# Side-chain replacements in a minibinder against NrdR

The starting design is an 81-residue minibinder that lays its helices and part of its sheet against a largely helical surface of NrdR, a transcriptional repressor from Actinomycetota. All structures and binding outcomes here are computed, not measured.

Target sequence: MYCPFCHNEQSRVIDSRVIDSGTSIRRRRECAACKGRFTTIEKAVLSVVKRNGLAEPFSRDKLIRGVKRACQGRDVSDDALKKLAQEVEETVRSHGSSQVNANDIGLAILEPLRDLDEVAYLRFASVYKSFESADDFESEIRLMRRRDRDSF

Starting binder: MRLRRLSERVRRILAEDFREFVRESGWLFEFVFDGFPDILAAYAWEDDDGDVRLFLLRLRDPRGRERFVAVFSAEELEELQ

Co-folded model of the target and the binder:
Amino acid sequence: MYCPFCHNEQSRVIDSRVIDSGTSIRRRRECAACKGRFTTIEKAVLSVVKRNGLAEPFSRDKLIRGVKRACQGRDVSDDALKKLAQEVEETVRSHGSSQVNANDIGLAILEPLRDLDEVAYLRFASVYKSFESADDFESEIRLMRRRDRDSF
Amino acid sequence: MRLRRLSERVRRILAEDFREFVRESGWLFEFVFDGFPDILAAYAWEDDDGDVRLFLLRLRDPRGRERFVAVFSAEELEELQ
Repeated sequence: MYCPFCHNEQSRVIDSRVIDSGTSIRRRRECAACKGRFTTIEKAVLSVVKRNGLAEPFSRDKLIRGVKRACQGRDVSDDALKKLAQEVEETVRSHGSSQVNANDIGLAILEPLRDLDEVAYLRFASVYKSFESADDFESEIRLMRRRDRDSF
Repeated sequence: MRLRRLSERVRRILAEDFREFVRESGWLFEFVFDGFPDILAAYAWEDDDGDVRLFLLRLRDPRGRERFVAVFSAEELEELQ
């Protein structure tokens, strides 16, 4: 790894810590030549494959922005959105693949969003479950009411 | 529950909100549609007491498939009148 100060190719790791709920490793490095110290972050690659077949890196920030827009007019805190985004990322990464369909990310948002806000959930579900009629909304509402009654 | 078709003025307001939602959330829209859909009609979805629970858009994607999406709540639309 090139030193950011002098471009020497050799450095050594002097400290490593697991961060981001186990998904990243922060390393402190020291350049072999100039003795400059710098930090690197390692993370498993996760790419989102879009409908057109192109891939982009997974972005927790983009996820939060999309969900926040669906929650427009609702009483949902930024902390709740951050927790939801962490939950979704953990779910997606638990599959073990370095690639995920963009649609599967949308589907993975649905369960934690349902627990957070019913209206925002219906906005998302209508898109990602391909609702074709008002009957689909009624069926979804009936499922939500049943799950709330059975959940602890 | 039943659908009540909304005026053309209200359809345009709701369609613009949906366009803004898609634009601001870009990656979400790219997952579902092959391009921006045609917005055909807007509806209030009312419960048995006549209270509006959701607003819906009927849309047609570029492949000709019709879908329904939820948009504003009743509270949000009252502010737009």

From the binder's first helix, Asp17 and Glu24 form salt bridges with target Arg69. Binder Trp27, Leu28, Phe31 and Val32, in and beside the second helix, cover a patch that includes target Ile105, Phe124, Val127 and Tyr128. In the sheet, binder Trp45, Leu54, Leu56 and Ala70 gather around target Phe137, while the backbone of binder Phe68 pairs with that of target Phe131. Every replacement below is in the binder, and the incumbent is the best design so far.

## Round 1. I13Q and F72P

I13Q with F72P gives a far better binder than the start, by prediction. Binder loop residue Phe72 only grazes target Arg123, whereas Pro72 rests against both Arg69 and Arg123. Binder position 13, in the first helix, has no persistent contact before or after. Proline may hold the loop in a shape that fits these arginines, although neither replacement is tested alone. Both are carried forward.

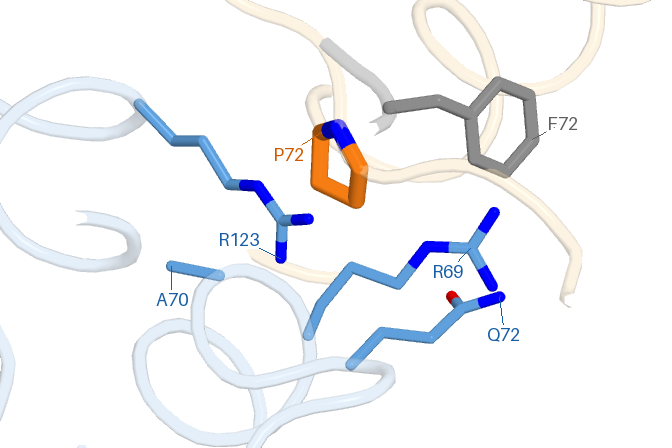
F72P beside target Arg69, Gln72 and Arg123, with the old side chain gray, the new one orange and target residues blue. Throughout, dashed lines are the polar contacts of just the one model drawn; the discussion ignores those that don't recur across predictions.

## Round 2. E66N and P72Y

Following E66N and P72Y, the complex shows severely impaired predicted binding. In the incumbent, binder Glu66 on the fourth strand merely brushes target Glu132, while Pro72 sits against target Arg69 and Arg123. The variant cannot be placed reliably, so its contacts are unknown. Losing the compact proline is a plausible cause, and the incumbent stays.

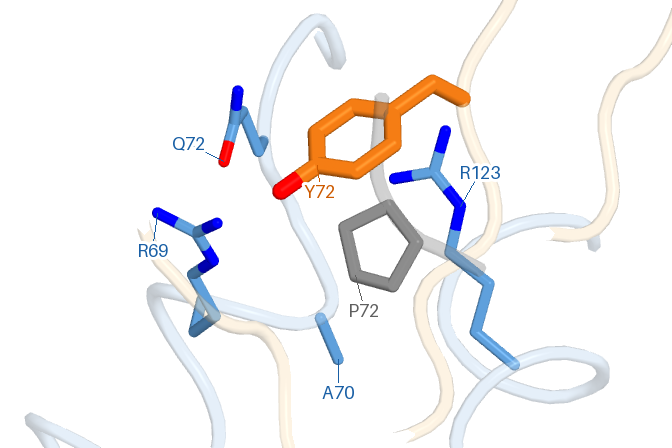
P72Y near target Arg69 and Arg123, with the variant superposed on the earlier pose.

## Round 3. F31M and F68Y

F31M and F68Y bring predicted binding down relative to the incumbent, which is retained. In the binder's second helix, Met31 keeps the contacts with target Arg51, Ala102 and Asn103 but loses Tyr128. On the fourth strand, Tyr68 preserves the backbone pairing with target Phe131 and also reaches Phe137. Binder Arg67 shifts its hydrogen bond from target Ser130 to the Val127 backbone. Lost aromatic packing may contribute, but the two effects cannot be separated.

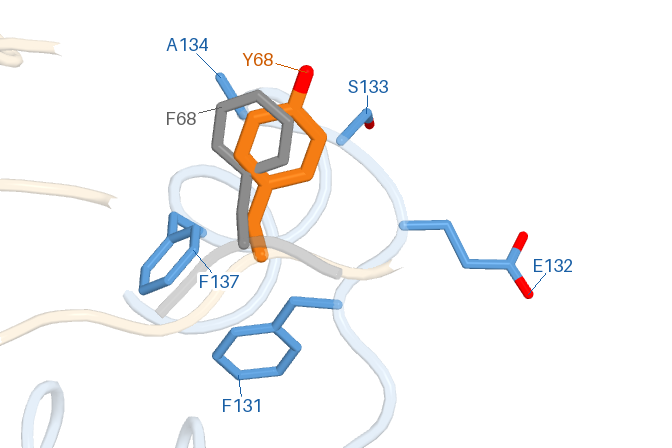
F68Y with target Phe131, Glu132, Ser133 and Phe137.

## Round 4. M1H and A70Y

Variant M1H/A70Y is modelled as a badly compromised binder and is dropped. The binder's first residue skims target Glu138 either way. On the fourth strand, Tyr70 keeps alanine's contacts with target Arg123, Ser126 and Phe137 and adds Val119 and Leu122. However, binder Trp45 loses target Phe137, and binder Asp17 loses its hydrogen bond to target Arg69. The large ring may crowd a site that alanine already fits.

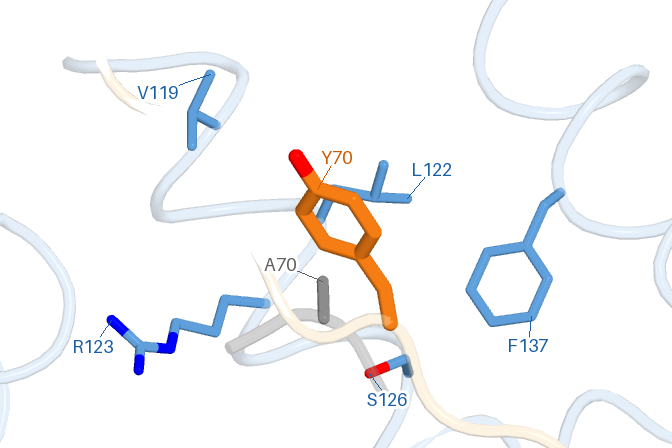
A70Y among target Val119, Leu122, Arg123, Ser126 and Phe137.

## Round 5. L56N and A74N

L56N with A74N is expected to make a far worse binder and is not kept. Beforehand, binder Leu56 on the third strand lies against target Phe137, and loop residue Ala74 scarcely meets target Gln72. No dependable arrangement emerges for the variant. A short polar amide is presumably a poor substitute for leucine beside an aromatic ring, although A74N may also contribute.

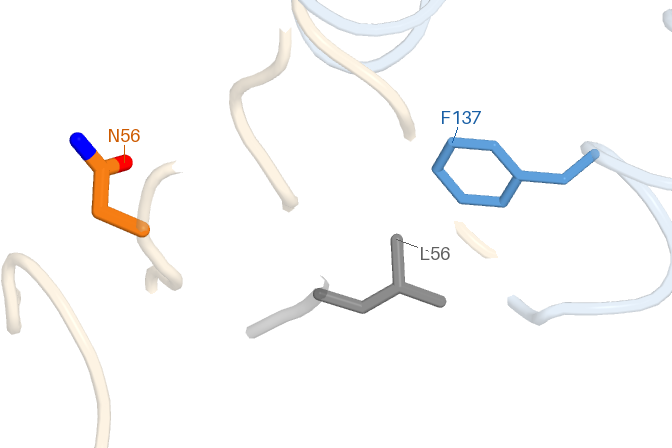
L56N beside target Phe137, with the variant overlaid on the earlier pose.

## Round 6. L28R and S73P

After L28R and S73P, computed binding is greatly impaired, and the incumbent stands. Binder Leu28 nestles against target Ile105, Ile109 and Phe124. Arg28 keeps the backbone hydrogen bond to target Tyr128 but leaves that hydrophobic cluster for Leu63 and the Lys62 backbone. In the binder loop, Pro73 loses serine's backbone hydrogen bond to target Gln72. Either could be costly, since charge is hard to bury and proline has no backbone NH to donate.

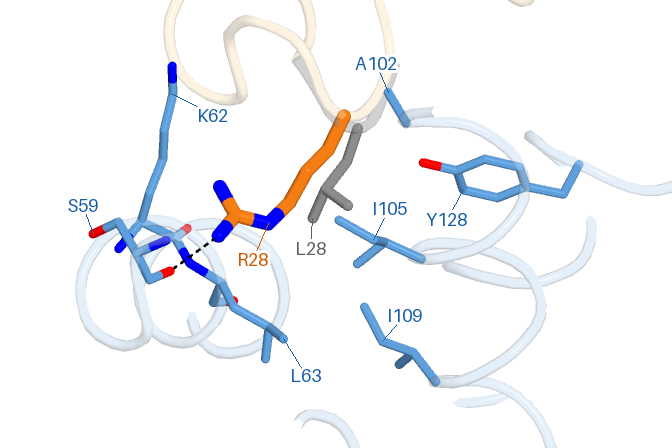
L28R with target Lys62, Leu63, Ile105, Ile109 and Tyr128.

## Round 7. V32S and L54S

V32S and L54S send predicted binding far below that of the incumbent, and both are discarded. Binder Val32 in the second helix leans on target Val127, which Ser32 hardly reaches. Binder Leu54 on the third strand meets target Leu122 and Phe137, whereas Ser54 makes no lasting contact. The small polar side chains probably leave both hydrophobic patches poorly covered.

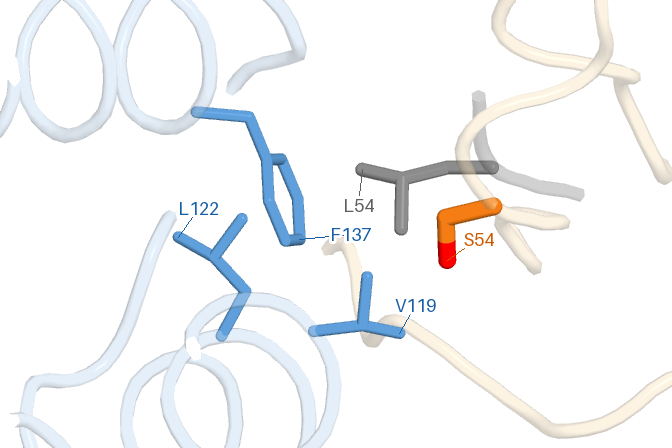
L54S near target Val119, Leu122 and Phe137.

## Round 8. F29L and L56Q

Variant F29L/L56Q behaves as a compromised binder in the prediction and is set aside. In the binder's second helix, Leu29 touches target Phe124, Val127 and Tyr128, as phenylalanine does. Binder Gln56 likewise still meets target Phe137. Elsewhere, target Arg69 loses its hydrogen bond with binder Asp17 and its packing with Pro72. The edited residues' unchanged partners do not explain the decline, though less nonpolar surface at either position might.

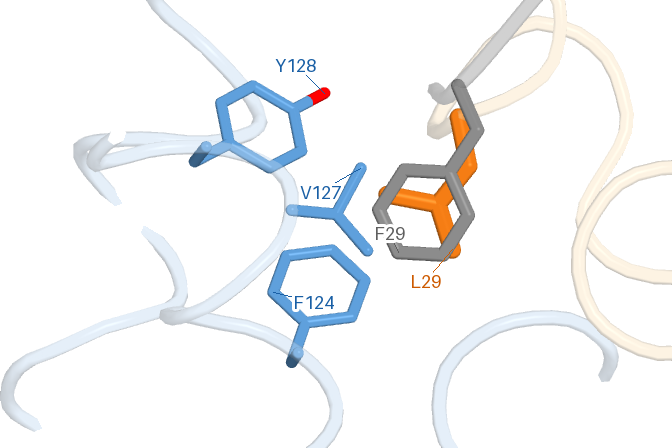
F29L against target Phe124, Val127 and Tyr128.

## Round 9. L56E and R63Y

The prediction for L56E with R63Y is a far worse binder, so the incumbent remains. Binder loop residue Tyr63 removes a positive charge near target Arg51 but makes little contact there. Binder Glu56 still lies against target Phe137, now placing a carboxylate on the ring. Asparagine, glutamine and glutamate at position 56 all accompany losses, which suggests a need for a hydrophobic side chain, although each comes with another replacement.

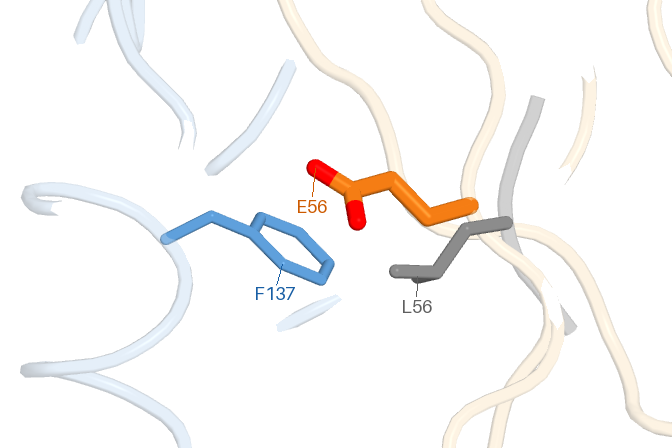
L56E next to target Phe137.

## Round 10. E20L and F21Y

Following E20L and F21Y, predicted binding is essentially unchanged, and neither is adopted. In the binder's first helix, Leu20 largely gives up glutamate's contact with target Arg69, while Tyr21 lies on target Arg69 and Ala70 just as phenylalanine does. Keeping the ring may be enough to preserve this part of the interface.

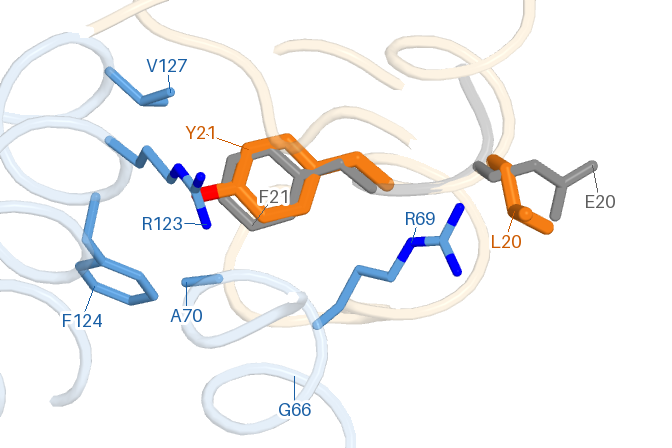
F21Y and E20L near target Gly66, Arg69, Ala70 and Arg123.

## Round 11. W45L and R53Y

W45L and R53Y raise predicted binding above that of the incumbent. On the binder's second strand, Leu45 surrenders most of tryptophan's contact with target Phe137, Glu138 and Ile141. On the third strand, Arg53 only brushes target Val119, but Tyr53 lies against Glu118, Val119, Leu122 and Ile141 and hydrogen-bonds to Glu118. Tyrosine seems suited to this hydrophobic patch with an acidic rim, and the smaller leucine may make room for it. The pair is carried forward.

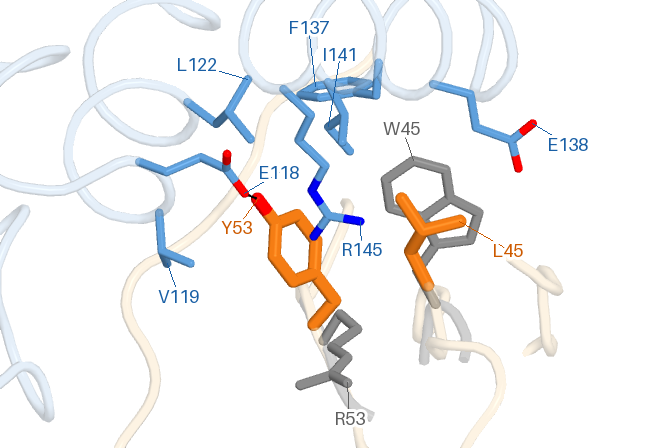
R53Y and W45L with target Glu118, Val119, Leu122, Phe137 and Ile141.

## Round 12. V32I and D34V

Variant V32I/D34V is modelled as roughly equivalent to the incumbent and is not retained. The longer binder Ile32 keeps valine's contact with target Val127 and extends to Tyr128. In the following loop, Asp34 has no stable contact in the incumbent, and Val34 only grazes target Arg51. The added packing brings no evident net benefit.

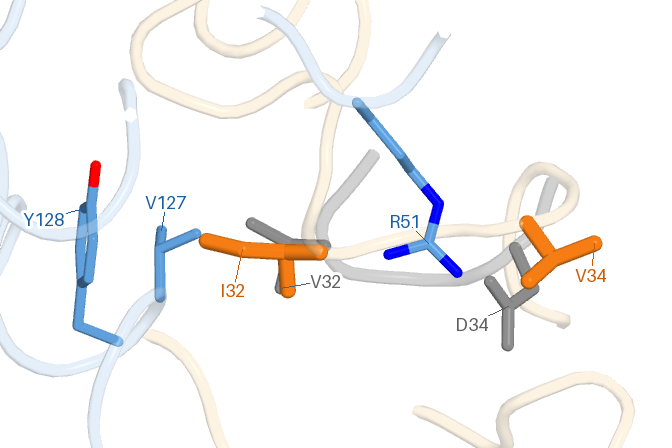
V32I and D34V near target Arg51, Val127 and Tyr128.

## Round 13. F31E and A74S

F31E with A74S is probably a neutral change, by prediction, and the incumbent holds. Like phenylalanine, binder Glu31 lies along target Lys50 and Arg51, and it adds hydrogen bonding with Arg51. Binder position 74 stays at the fringe of target Gln72. This basic edge of the target appears to accept an acidic side chain as well as an aromatic one.

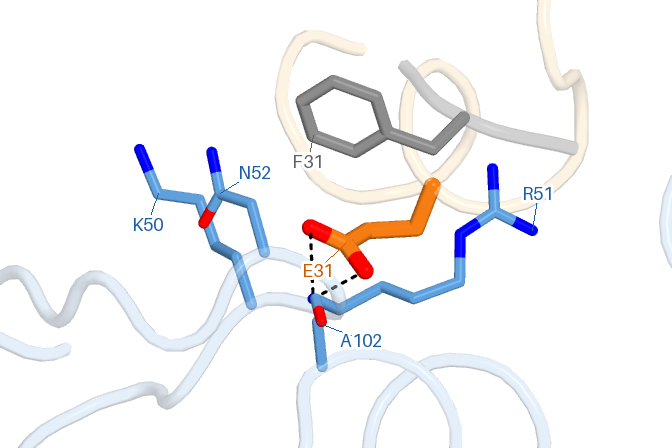
F31E beside target Lys50, Arg51, Asn52 and Ala102.

## Round 14. F31E and V32I

With F31E and V32I, the complex shows about the same computed binding, so neither is kept. Binder Glu31 again adds hydrogen bonding with target Arg51, and binder Ile32 again reaches target Tyr128 as well as Val127. The new polar interactions may do little more than replace those with water.

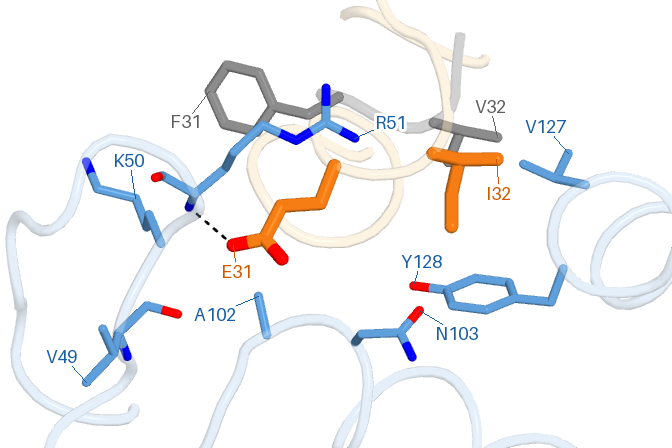
F31E and V32I with target Lys50, Arg51, Val127 and Tyr128.

## Round 15. S25A and V32I

S25A and V32I move predicted binding up, and both enter the incumbent. Binder position 25, in the first helix, only skims target Gly66 as serine or alanine. Binder Ile32 adds target Tyr128, as it does in the neutral variants, so contacts alone do not explain the gain. Alanine's preference for helices may help, alone or together with isoleucine.

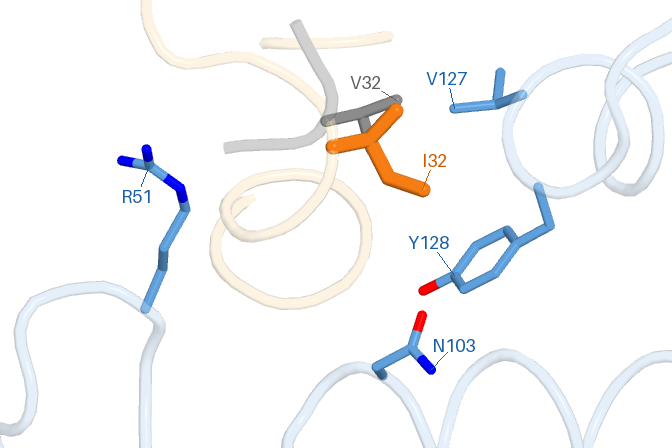
V32I near target Arg51, Asn103, Val127 and Tyr128.

## Round 16. I32N and F33L

Variant I32N/F33L is predicted to be a weaker binder and is rejected. Binder Asn32 loses isoleucine's hold on target Val127 and Tyr128. In the adjoining loop, Leu33 loses phenylalanine's contact with target Val127 and just brushes Arg51. Together they probably uncover part of the hydrophobic patch.

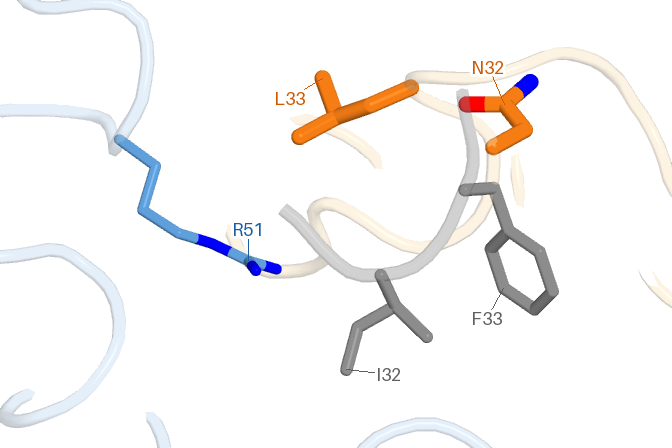
I32N and F33L near target Arg51, with the old binder superposed on the new pose.

## The final design

The best design overall comes from round 15 and is predicted to bind far better than the start. It carries I13Q, S25A, V32I, W45L, R53Y and F72P.

Final binder: MRLRRLSERVRRQLAEDFREFVREAGWLFEFIFDGFPDILAAYALEDDDGDVYLFLLRLRDPRGRERFVAVPSAEELEELQ

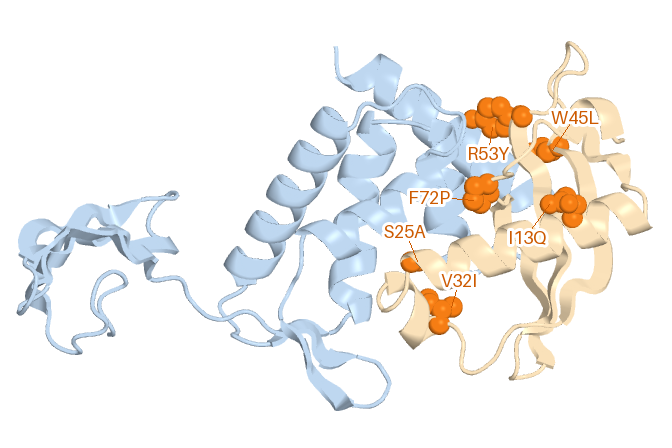
The whole final complex, with the target pale blue, the binder pale orange and side chains that differ from the start as orange spheres.

## What NrdR wants from a binder

The predictions favor nonpolar cover for two target patches, although paired replacements make each positional preference an inference. Around target Phe124, Val127 and Tyr128, that cover comes from binder Leu28, Phe29, Ile32 and Phe33, with Trp27 on neighboring Ile105. Around target Phe137, they favor leucines at binder positions 54 and 56 and a small residue at 70, with backbone hydrogen bonds from Phe68 and Ala70 positioning the fourth strand.

Beside these patches, they favor binder Tyr53, paired with Leu45, reaching target Glu118, and a compact Pro72 against target Arg69 and Arg123. Binder Phe21 and Glu24 supply a ring and a salt bridge for that same Arg69. Ala25 is favored together with Ile32, while binder positions 20 and 34 appear tolerant and 31 accepts glutamate.

The predictions argue against polar or charged side chains at binder positions 28, 32, 54 and 56, and against large aromatic rings at 70 and 72, even where the extra bulk reaches more of the target.